# Shaping a helical minibinder against an AbiEi antitoxin

The starting design is an 87-residue minibinder that lays its third helix across the target, with its second helix supporting one edge. The target is a Selenomonas transcriptional regulator, the AbiEi antitoxin of a type IV toxin-antitoxin system. All structures and outcomes here come from calculation, with nothing measured experimentally.

Target sequence: MIRTTYDLLDSFSGYANPDMKIKRMVQEGNLFRLRRGLYVTTTKISSYLVAGVIYGPSYISFETALSRYGLIPERVYACTSATFRKNRSKIYKNDLGVFTYRDIPAAAFPLGVKCERENDMFYAIASPEKALCDMLYVQKPVYSQKALRELLFADLRIDEAAFAQLNRQELQQLVPRYRRRTLNLLGELLDKGR

Starting design: MDEWLRKVEEEIEKILEEHGDRLDPVTREVMESILAQIRRGPPDILTRSFVRNFLAILVELGKDNPDYFDGIDSKKLEKLLEEFEKE

Structure prediction before any mutation:
């Protein structure tokens, strides 16, 4: 299903040229390269399962998580993940699609990450609350309640009913971890809404 | 078979046995999910990557959030994470 170059070379050690066997399988459409050193035998594997293998430590967040939870109306074509202490973003394009990785603060990284199952396999994904906070963190800062509401409900198109259902206690625990004005404004908004 | 996964399994089992009822429920669920993934079947890169991802979460949690860990020192988990990165 998913194999490293090391695993493939070991598996093909009985061939005269294991490297050529790998190349032929890719050319024949029997092996698909995800990135340097990493392959899948089928493109019918969930992107959620491979995202953490491509680049990590990471969890699914941002647009992908928000869309999955119905917090935004858009269908998301990339698989978007959060990282920490990488001090860079990464993009991997392959036959499964586009995989993106953006940093969030280390202090926020471990909170609000869920373990979910798909086809008897597990993957890491942000809670709805965490995905919202991660998304706000990577946006251009806003400096007023009016601008925050425009960012949430006009620019990002967060569903207001879904926003109202978010766990306020969890959001208030997350907000200070980002040390970002936009998140502080979110915390103030939540206090006013009770 | 996989020595690294076995070490992770043993350490997580010890924590759950000694502290499980006092751990934050989400933290306990993460630890139980790690065990479930390790026990699912033969070790592979998916299992190792999943375990690495959540081990990193547990290590960071223990550094700044001791209440989530019932005061447990995360140093053994951190050493295991370091062993993975050397491979």
């Amino acid at each position: 299903m998913i194999r490293t170059t090391y695993d493939l070379l070991d598996s093909f050690s009985g061939y005269a040229n294991p490297d050529m066997k790998i190349k032929r399988m890719v050319q024949e459409g029997n092996l698909f390269r995800l990135r340097r050193g990493l392959y899948v035998t089928t493109t019918k594997i969930s992107s959620y399962l491979v995202a953490g293998v491509i680049y990590g430590p990471s969890y699914i967040s941002f647009e992908t998580a928000l869309s999955r939870y119905g917090l935004i109306p858009e269908r998301v074509y990339a698989c978007t993940s959060a990282t920490f202490r990488k001090n860079r973003s990464k993009i991997y394009k392959n036959d499964l699609g586009v995989f993106t990785y953006r940093d969030i603060p280390a202090a926020a990284f471990p909170l609000g990450v869920k373990c979910e199952r798909e086809n008897d396999m597990f993957y890491a994904i942000a809670s709805p609350e965490k995905a919202l906070c991660d998304m706000l963190y990577v946006q251009k800062p806003v400096y007023s309640q009016k601008a925050l509401r425009e960012l949430l409900f006009a620019d990002l198109r967060i569903d207001e009913a879904a926003f109202a259902q978010l766990n306020r206690q969890e959001l208030q625990q997350l907000v200070p971890r980002y040390r970002r004005r936009t998140l502080n404004l979110l915390g103030e908004l939540l206090d006013k809404g009770r | 078979m996989d020595e690294w996964l076995r070490k992770v399994e043993e350490e997580i089992e010890k924590i759950l046995e000694e502290h499980g009822d006092r751990l934050d429920p989400v933290t306990r669920e993460v630890m139980e999910s790690i065990l479930a993934q390790i026990r699912r079947g033969p070790p592979d890169i998916l299992t190792r990557s999943f375990v690495r991802n959540f081990l990193a979460i547990l290590v960071e949690l223990g550094k700044d959030n001791p209440d989530y860990f019932d005061g447990i020192d995360s140093k053994k988990l951190e050493k295991l994470l370091e062993e993975f990165e050397k491979e």

Early in the third helix, binder Ile45 and Leu46 cover target Ile2, Val53 and Met121. Midway, binder Phe50 and Phe54 rest on the strands carrying target Cys115 and Phe122, while binder Arg52 and Asn53 hydrogen-bond to target backbone. Further along, binder Ile57, Glu60 and Leu61 meet the loop around target Pro110. Each step edits the working design, the best so far.

## The face of the third helix

The first step makes Arg40Lys, Arg48Lys, Ser49Ala and Phe54Gln. Arg40 grazes target Asp120, Arg48 has no lasting partner, Ser49 touches target Val53, and Phe54 covers target Val113, Cys115 and Ala124. The variant is predicted to bind much worse. Ala49 keeps its contact, but Gln54 scarcely reaches the strands and Lys40 nears positive target Arg117. Lost hydrophobic cover and charge repulsion may both contribute.

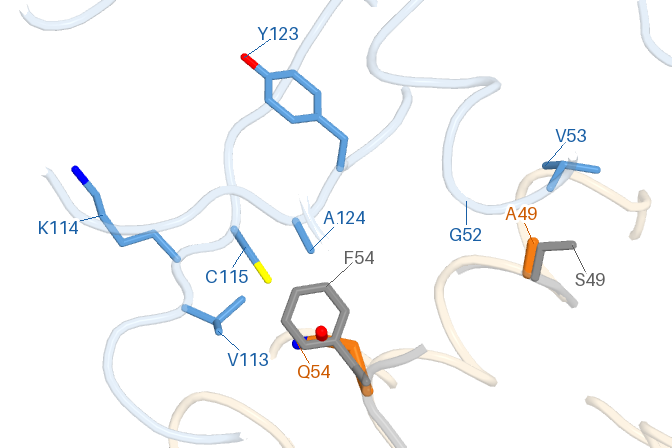
Phe54Gln and Ser49Ala near target Val53, Val113 and Cys115, with old side chains gray, new ones orange and target residues blue. The close-ups each come from a single predicted structure, whose polar contacts are dashed; the text follows the consensus of the predictions, so the two can differ.

Next come Gln37Glu, Phe50Arg, Ile57Tyr and Leu61Lys. Gln37 and Phe50 share target Phe122, while Ile57 and Leu61 share target Pro110. This combination falls far behind in the prediction, with no reliable placement on the target. Burying a charge in place of Phe50 is one plausible cause.

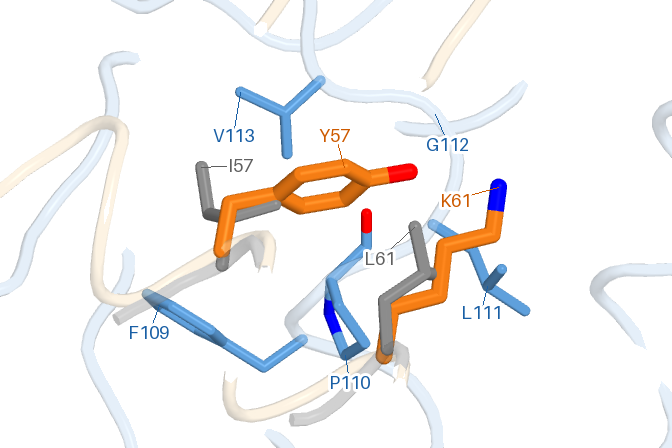
Ile57Tyr and Leu61Lys, overlaid on the earlier pose beside target Phe109, Pro110 and Val113.

Step three combines Val30Leu, Ser49Ala, Glu60Lys and Leu61Phe. Val30 has no regular contact, Ser49 meets target Val53, and the other two touch target Pro110, with Glu60 also pairing with target Arg85. The edits are predicted to impair binding severely, and the binding geometry becomes uncertain. Lys60 could turn attraction to that arginine into repulsion.

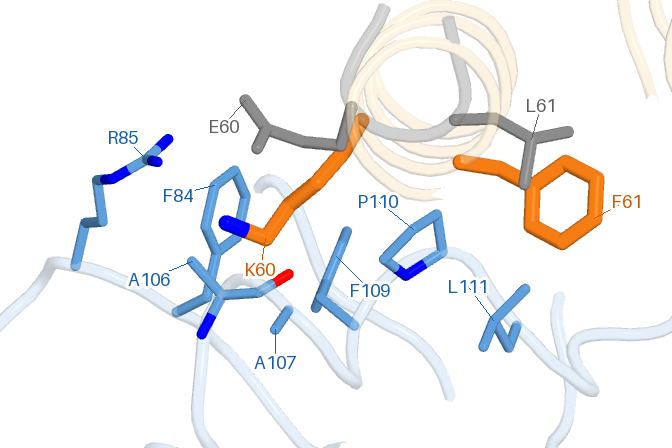
Glu60Lys and Leu61Phe, superimposed on the earlier pose near target Phe84, Arg85 and Pro110.

## The flanks and the strands between them

Step four makes Ala36Glu, Gln37Ala, Leu61Arg and Asp64Asn. Ala36 and Asp64 lack steady partners, Gln37 touches target Phe122, and Leu61 touches target Pro110. The variant outperforms in silico and becomes the working design. Glu36 forms a salt bridge with target Arg117 and joins Ala37 on Phe122, Arg61 still lies against Pro110, and Asn64 brushes target Ala107. Better charge pairing may help, although no edit is tested alone.

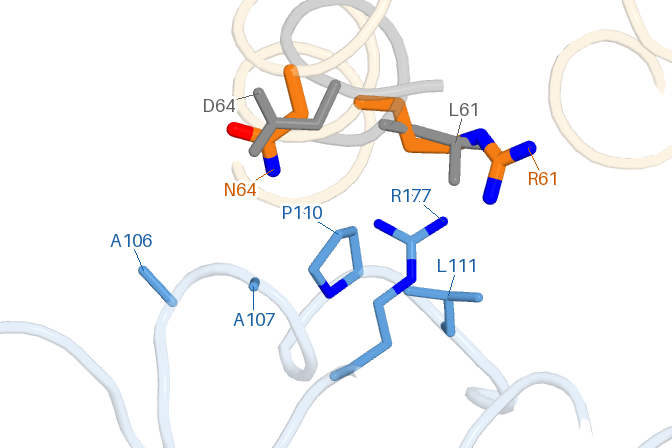
Leu61Arg and Asp64Asn near target Ala107, Pro110 and Arg177.

Leu46Ile, Phe50Trp, Arg52Ser and Ala56Phe follow. Leu46 touches target Ile2, Leu49 and Met121, Phe50 lies on the strands, Arg52 bonds to the backbone of target Gly52, and Ala56 meets target Pro57. Together they are predicted to destabilize the complex greatly. Trp50 adds a backbone hydrogen bond and Phe56 reaches target Phe84 and Phe109, but Ser52 loses hold of the target. That loss, or crowding by the larger rings, may outweigh the gains.

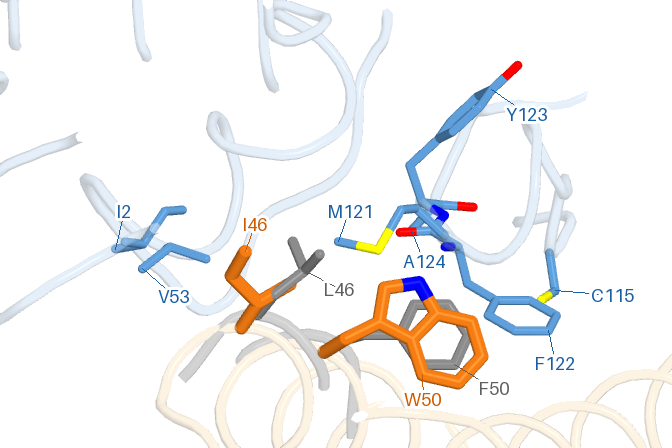
Phe50Trp and Leu46Ile among target Ile2, Met121, Phe122 and Tyr123.

Glu36Ile and Arg40Tyr replace second-helix residues that now pair with target Arg117 and Asp120, respectively. The design underperforms by a wide margin in silico. Ile36 still touches target Phe122, but Tyr40 only skims Asp120 and both salt bridges vanish. This edge appears to favor complementary charges.

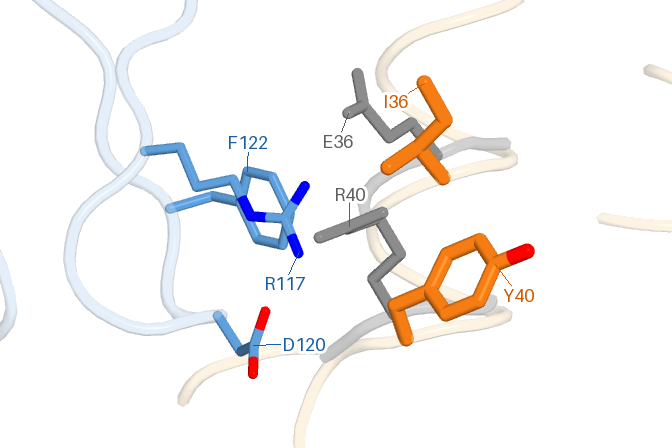
Arg40Tyr and Glu36Ile opposite target Arg117, Asp120 and Phe122.

Step seven pairs Phe54Leu with Glu60Leu. Phe54 spans target Val113, Lys114, Cys115 and Ala124, while Glu60 touches target Phe84 and Pro110 and pairs with Arg85. The result is predicted to bind better, and both edits are carried forward. Leu54 keeps only Cys115, but binder Phe50 picks up Ala124. Leu60 nestles among target Phe84, Ala106, Phe109 and Pro110, suggesting that hydrophobic packing there is worth more than the salt bridge.

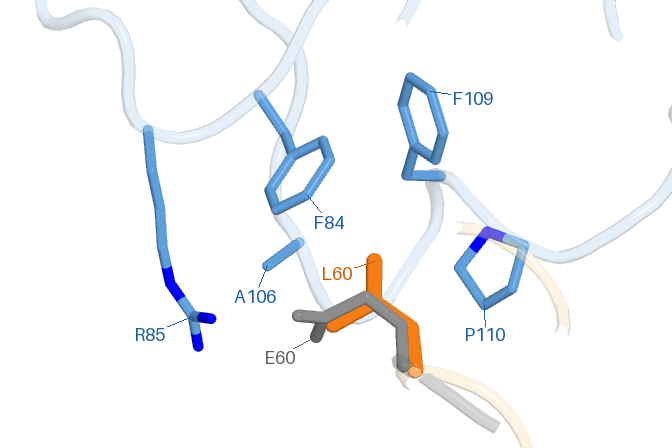
Glu60Leu among target Phe84, Arg85, Ala106, Phe109 and Pro110.

## The middle of the interface

Step eight introduces Gly41Lys, Ile45Leu, Phe50Met and Asn53Trp. Gly41 brushes target Asp120 and Phe122, Ile45 covers target Ile2, Thr4 and Val53, Phe50 lies on the strands, and Asn53 bonds to the backbone of target Gly52 and Ser58. Predicted binding is far worse, and no dependable pose emerges. Tryptophan may be too bulky for the asparagine's site and unable to reproduce its bonds.

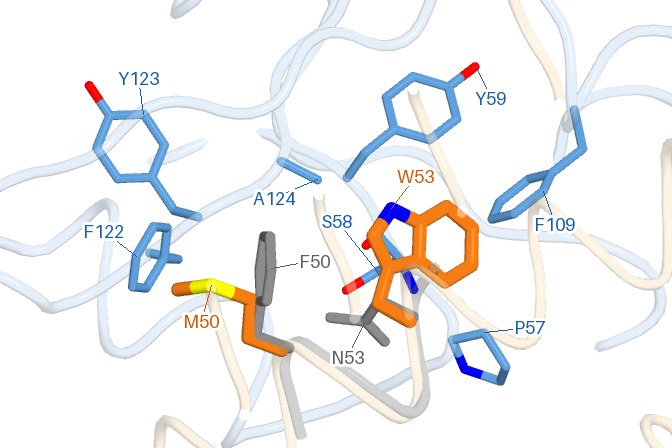
Asn53Trp and Phe50Met, placed on the earlier pose near target Pro57, Ser58 and Phe122.

Arg40Val, Phe50Met, Asn53Tyr and Asn64Thr revisit the partner of target Asp120, the ring on the strands and the backbone-binding asparagine, plus a residue grazing target Pro110. This set comes out far behind in the prediction. Tyr53 touches target Tyr59, Phe109 and Val113 but makes no backbone bonds, Val40 cannot form a salt bridge, and Met50 misses target Cys115. Extra packing apparently fails to repay these losses.

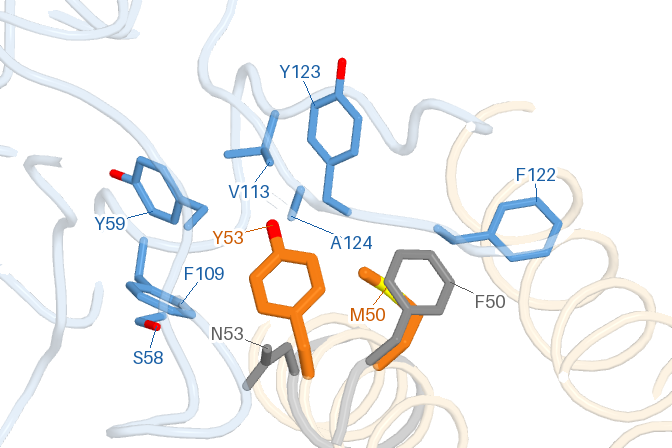
Asn53Tyr and Phe50Met near target Ser58, Tyr59, Phe109 and Phe122.

Step ten makes Leu46Val, Ser49Phe, Asn53Leu and Asn65Tyr. Leu46 touches target Leu49 and Met121, Ser49 meets target Val53, Asn53 holds the target backbone, and Asn65 has no steady partner. The edits are predicted to impair binding heavily. Tyr65 gains hydrogen bonds to target Ala107 and Arg177, but Leu53 makes none and binder Arg40 loses its salt bridge. Leucine is close to asparagine in size, which hints that polarity matters at position 53.

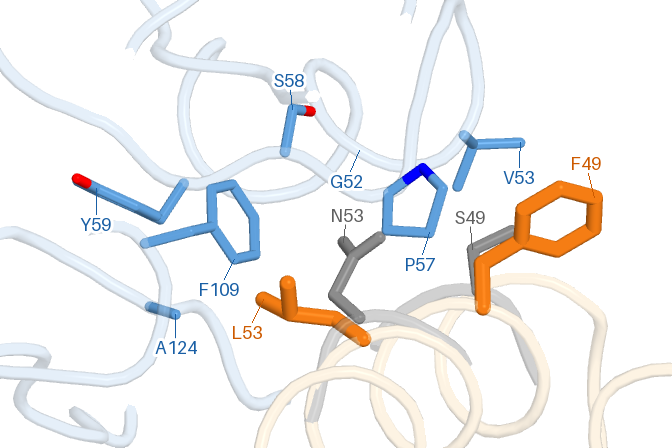
Asn53Leu and Ser49Phe beside target Gly52, Val53, Pro57 and Ser58.

With Arg40His, Phe50Ser, Leu54Gly and Asn64His, the edits reach the partner of target Asp120, two residues covering target Cys115, and one skimming target Pro110. The complex is predicted to be much less stable. Ser50 bonds to the backbone of target Phe122, but neither it nor Gly54 reaches Cys115, and His40 forms no salt bridge. The small replacements probably hollow out the interface, and glycine also tends to weaken helices.

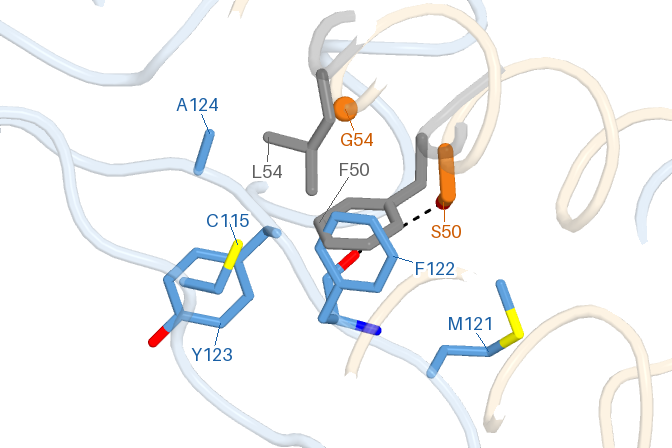
Phe50Ser and Leu54Gly over target Cys115, Phe122, Tyr123 and Ala124.

## The ends of the third helix and adjoining loops

Step twelve tries Pro42Leu, Ile45Phe, Leu60Phe and Asn65Tyr. Pro42 grazes target Asp120 and Met121, Ile45 covers target Ile2, Thr4 and Val53, Leu60 sits by target Phe109, and Asn65 is free. The variant strongly underperforms in silico. Leu42 and Tyr65 add contacts, but Phe45 loses Val53, and Phe60 loses target Ala106 and Phe109. Rigid rings may fit these sites less well than branched chains.

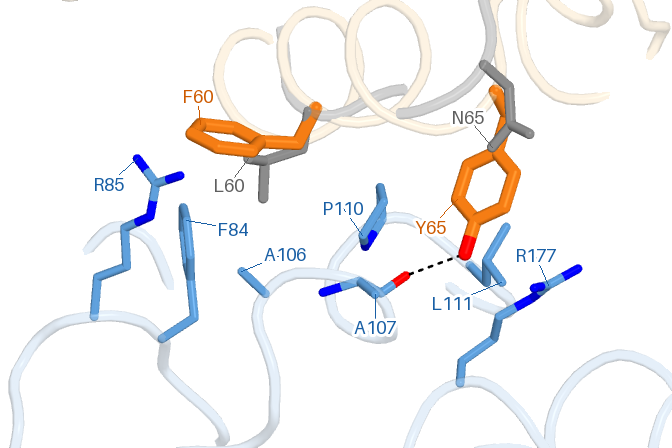
Leu60Phe and Asn65Tyr near target Phe84, Ala107, Pro110 and Arg177.

Leu46Ile and Gly71Pro alter a residue on target Leu49 and Met121 and a loop residue with no steady contact. Predicted binding is essentially unchanged, so the working design stays. Ile46 trades Leu49 for target Ile2, apparently an even exchange, and Pro71 remains uninvolved. Binder Glu36 loses its salt bridge, suggesting that this bond is dispensable.

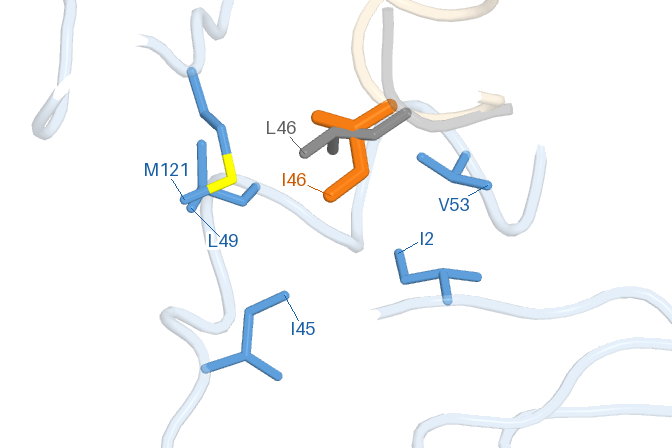
Leu46Ile among target Ile2, Leu49 and Met121.

Step fourteen joins Arg40Ala to Ala56Ile. Arg40 pairs with target Asp120, and Ala56 touches target Pro57 and Phe84. The pair is predicted to bind far worse. Ala40 retains only target Phe122, Ile56 gains no partners, and binder Arg52 and Asn53 both lose their bonds to target Gly52. The missing salt bridge could be responsible, as could isoleucine wedging the helix away.

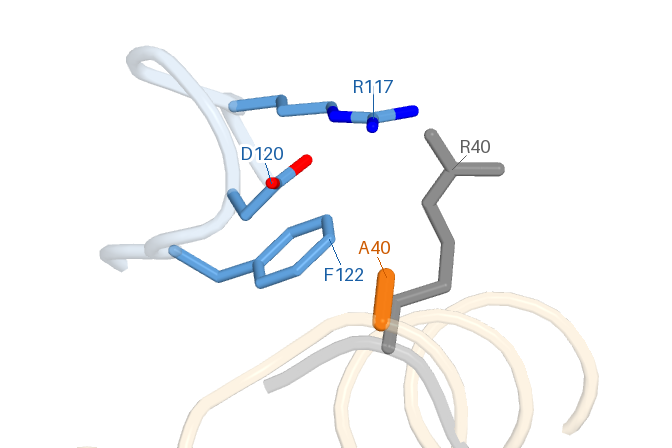
Arg40Ala beside target Arg117, Asp120 and Phe122.

Step fifteen makes Leu46Asp, Ile57Lys, Leu60Phe and Glu85Ala. Leu46 lies on target Leu49 and Met121, Ile57 and Leu60 share target Phe109 and Pro110, and Glu85 just reaches target Pro57. The design drops far behind in the prediction and cannot be placed with confidence. Charges at positions 46 and 57 would probably give up water without finding partners.

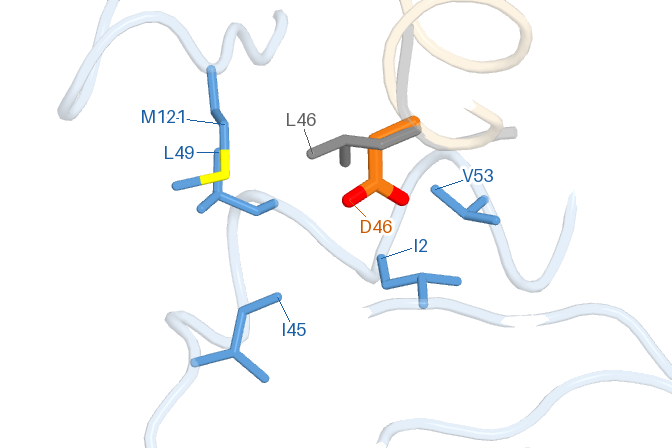
Leu46Asp, overlaid on the earlier pose near target Ile2, Leu49 and Met121.

Gly41Ser and Leu46Ile change the loop residue brushing target Asp120 and the leucine on target Leu49 and Met121. The variant comes out level in the prediction and is not adopted. Ser41 bonds to the backbone of Asp120 and Ile46 again shifts toward target Ile2, while binder Glu36 loses its salt bridge and Arg40 some packing. Gains and losses may cancel.

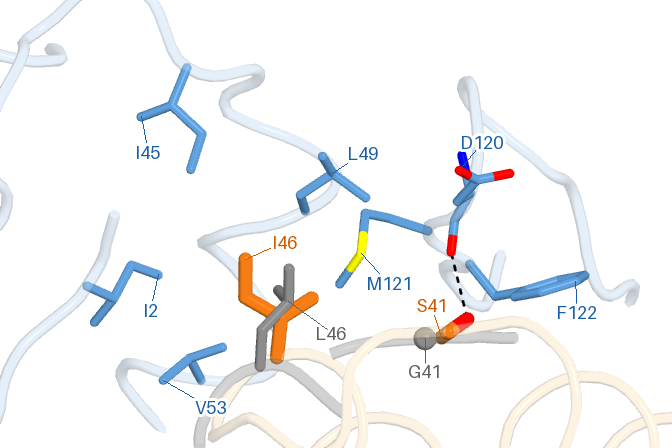
Leu46Ile and Gly41Ser near target Ile2, Asp120 and Met121.

## What the target wants

The best design comes from step seven and carries Ala36Glu, Gln37Ala, Phe54Leu, Glu60Leu, Leu61Arg and Asp64Asn. It is predicted to bind far better than the starting design, with a confidently modelled interface.

Final design: MDEWLRKVEEEIEKILEEHGDRLDPVTREVMESILEAIRRGPPDILTRSFVRNLLAILVLRGKNNPDYFDGIDSKKLEKLLEEFEKE

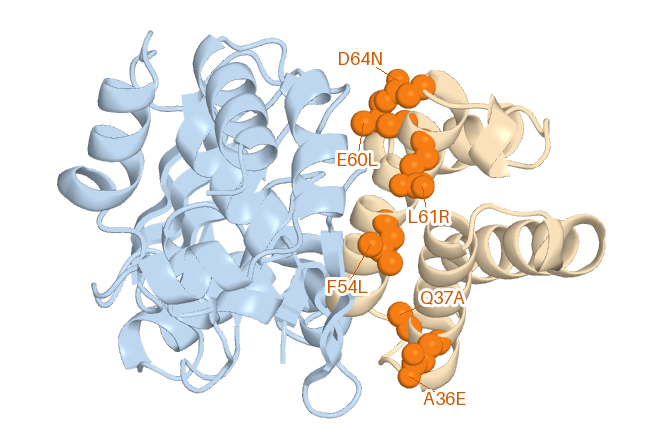
The final complex, with the target pale blue, the binder pale orange and side chains that differ from the start as orange spheres.

The predictions favor a hydrophobic stripe along the binder's third helix: Ile45 and leucine or isoleucine at 46 near target Ile2 and Met121, Phe50 and Leu54 on the strands around target Cys115, and Ile57 and Leu60 against target Phe109 and Pro110. Beside it, they favor binder Arg52 and Asn53 bonding to target backbone, a small residue at 56, and Arg40 facing target Asp120. Binder Glu36 suits target Arg117, though its salt bridge seems less important.

The predictions disfavor charged or tiny residues within the stripe, larger rings at binder positions 45, 53 and 60, and packing gained at the cost of backbone hydrogen bonds. Because the edits come in groups, these preferences are inferred from patterns across the steps.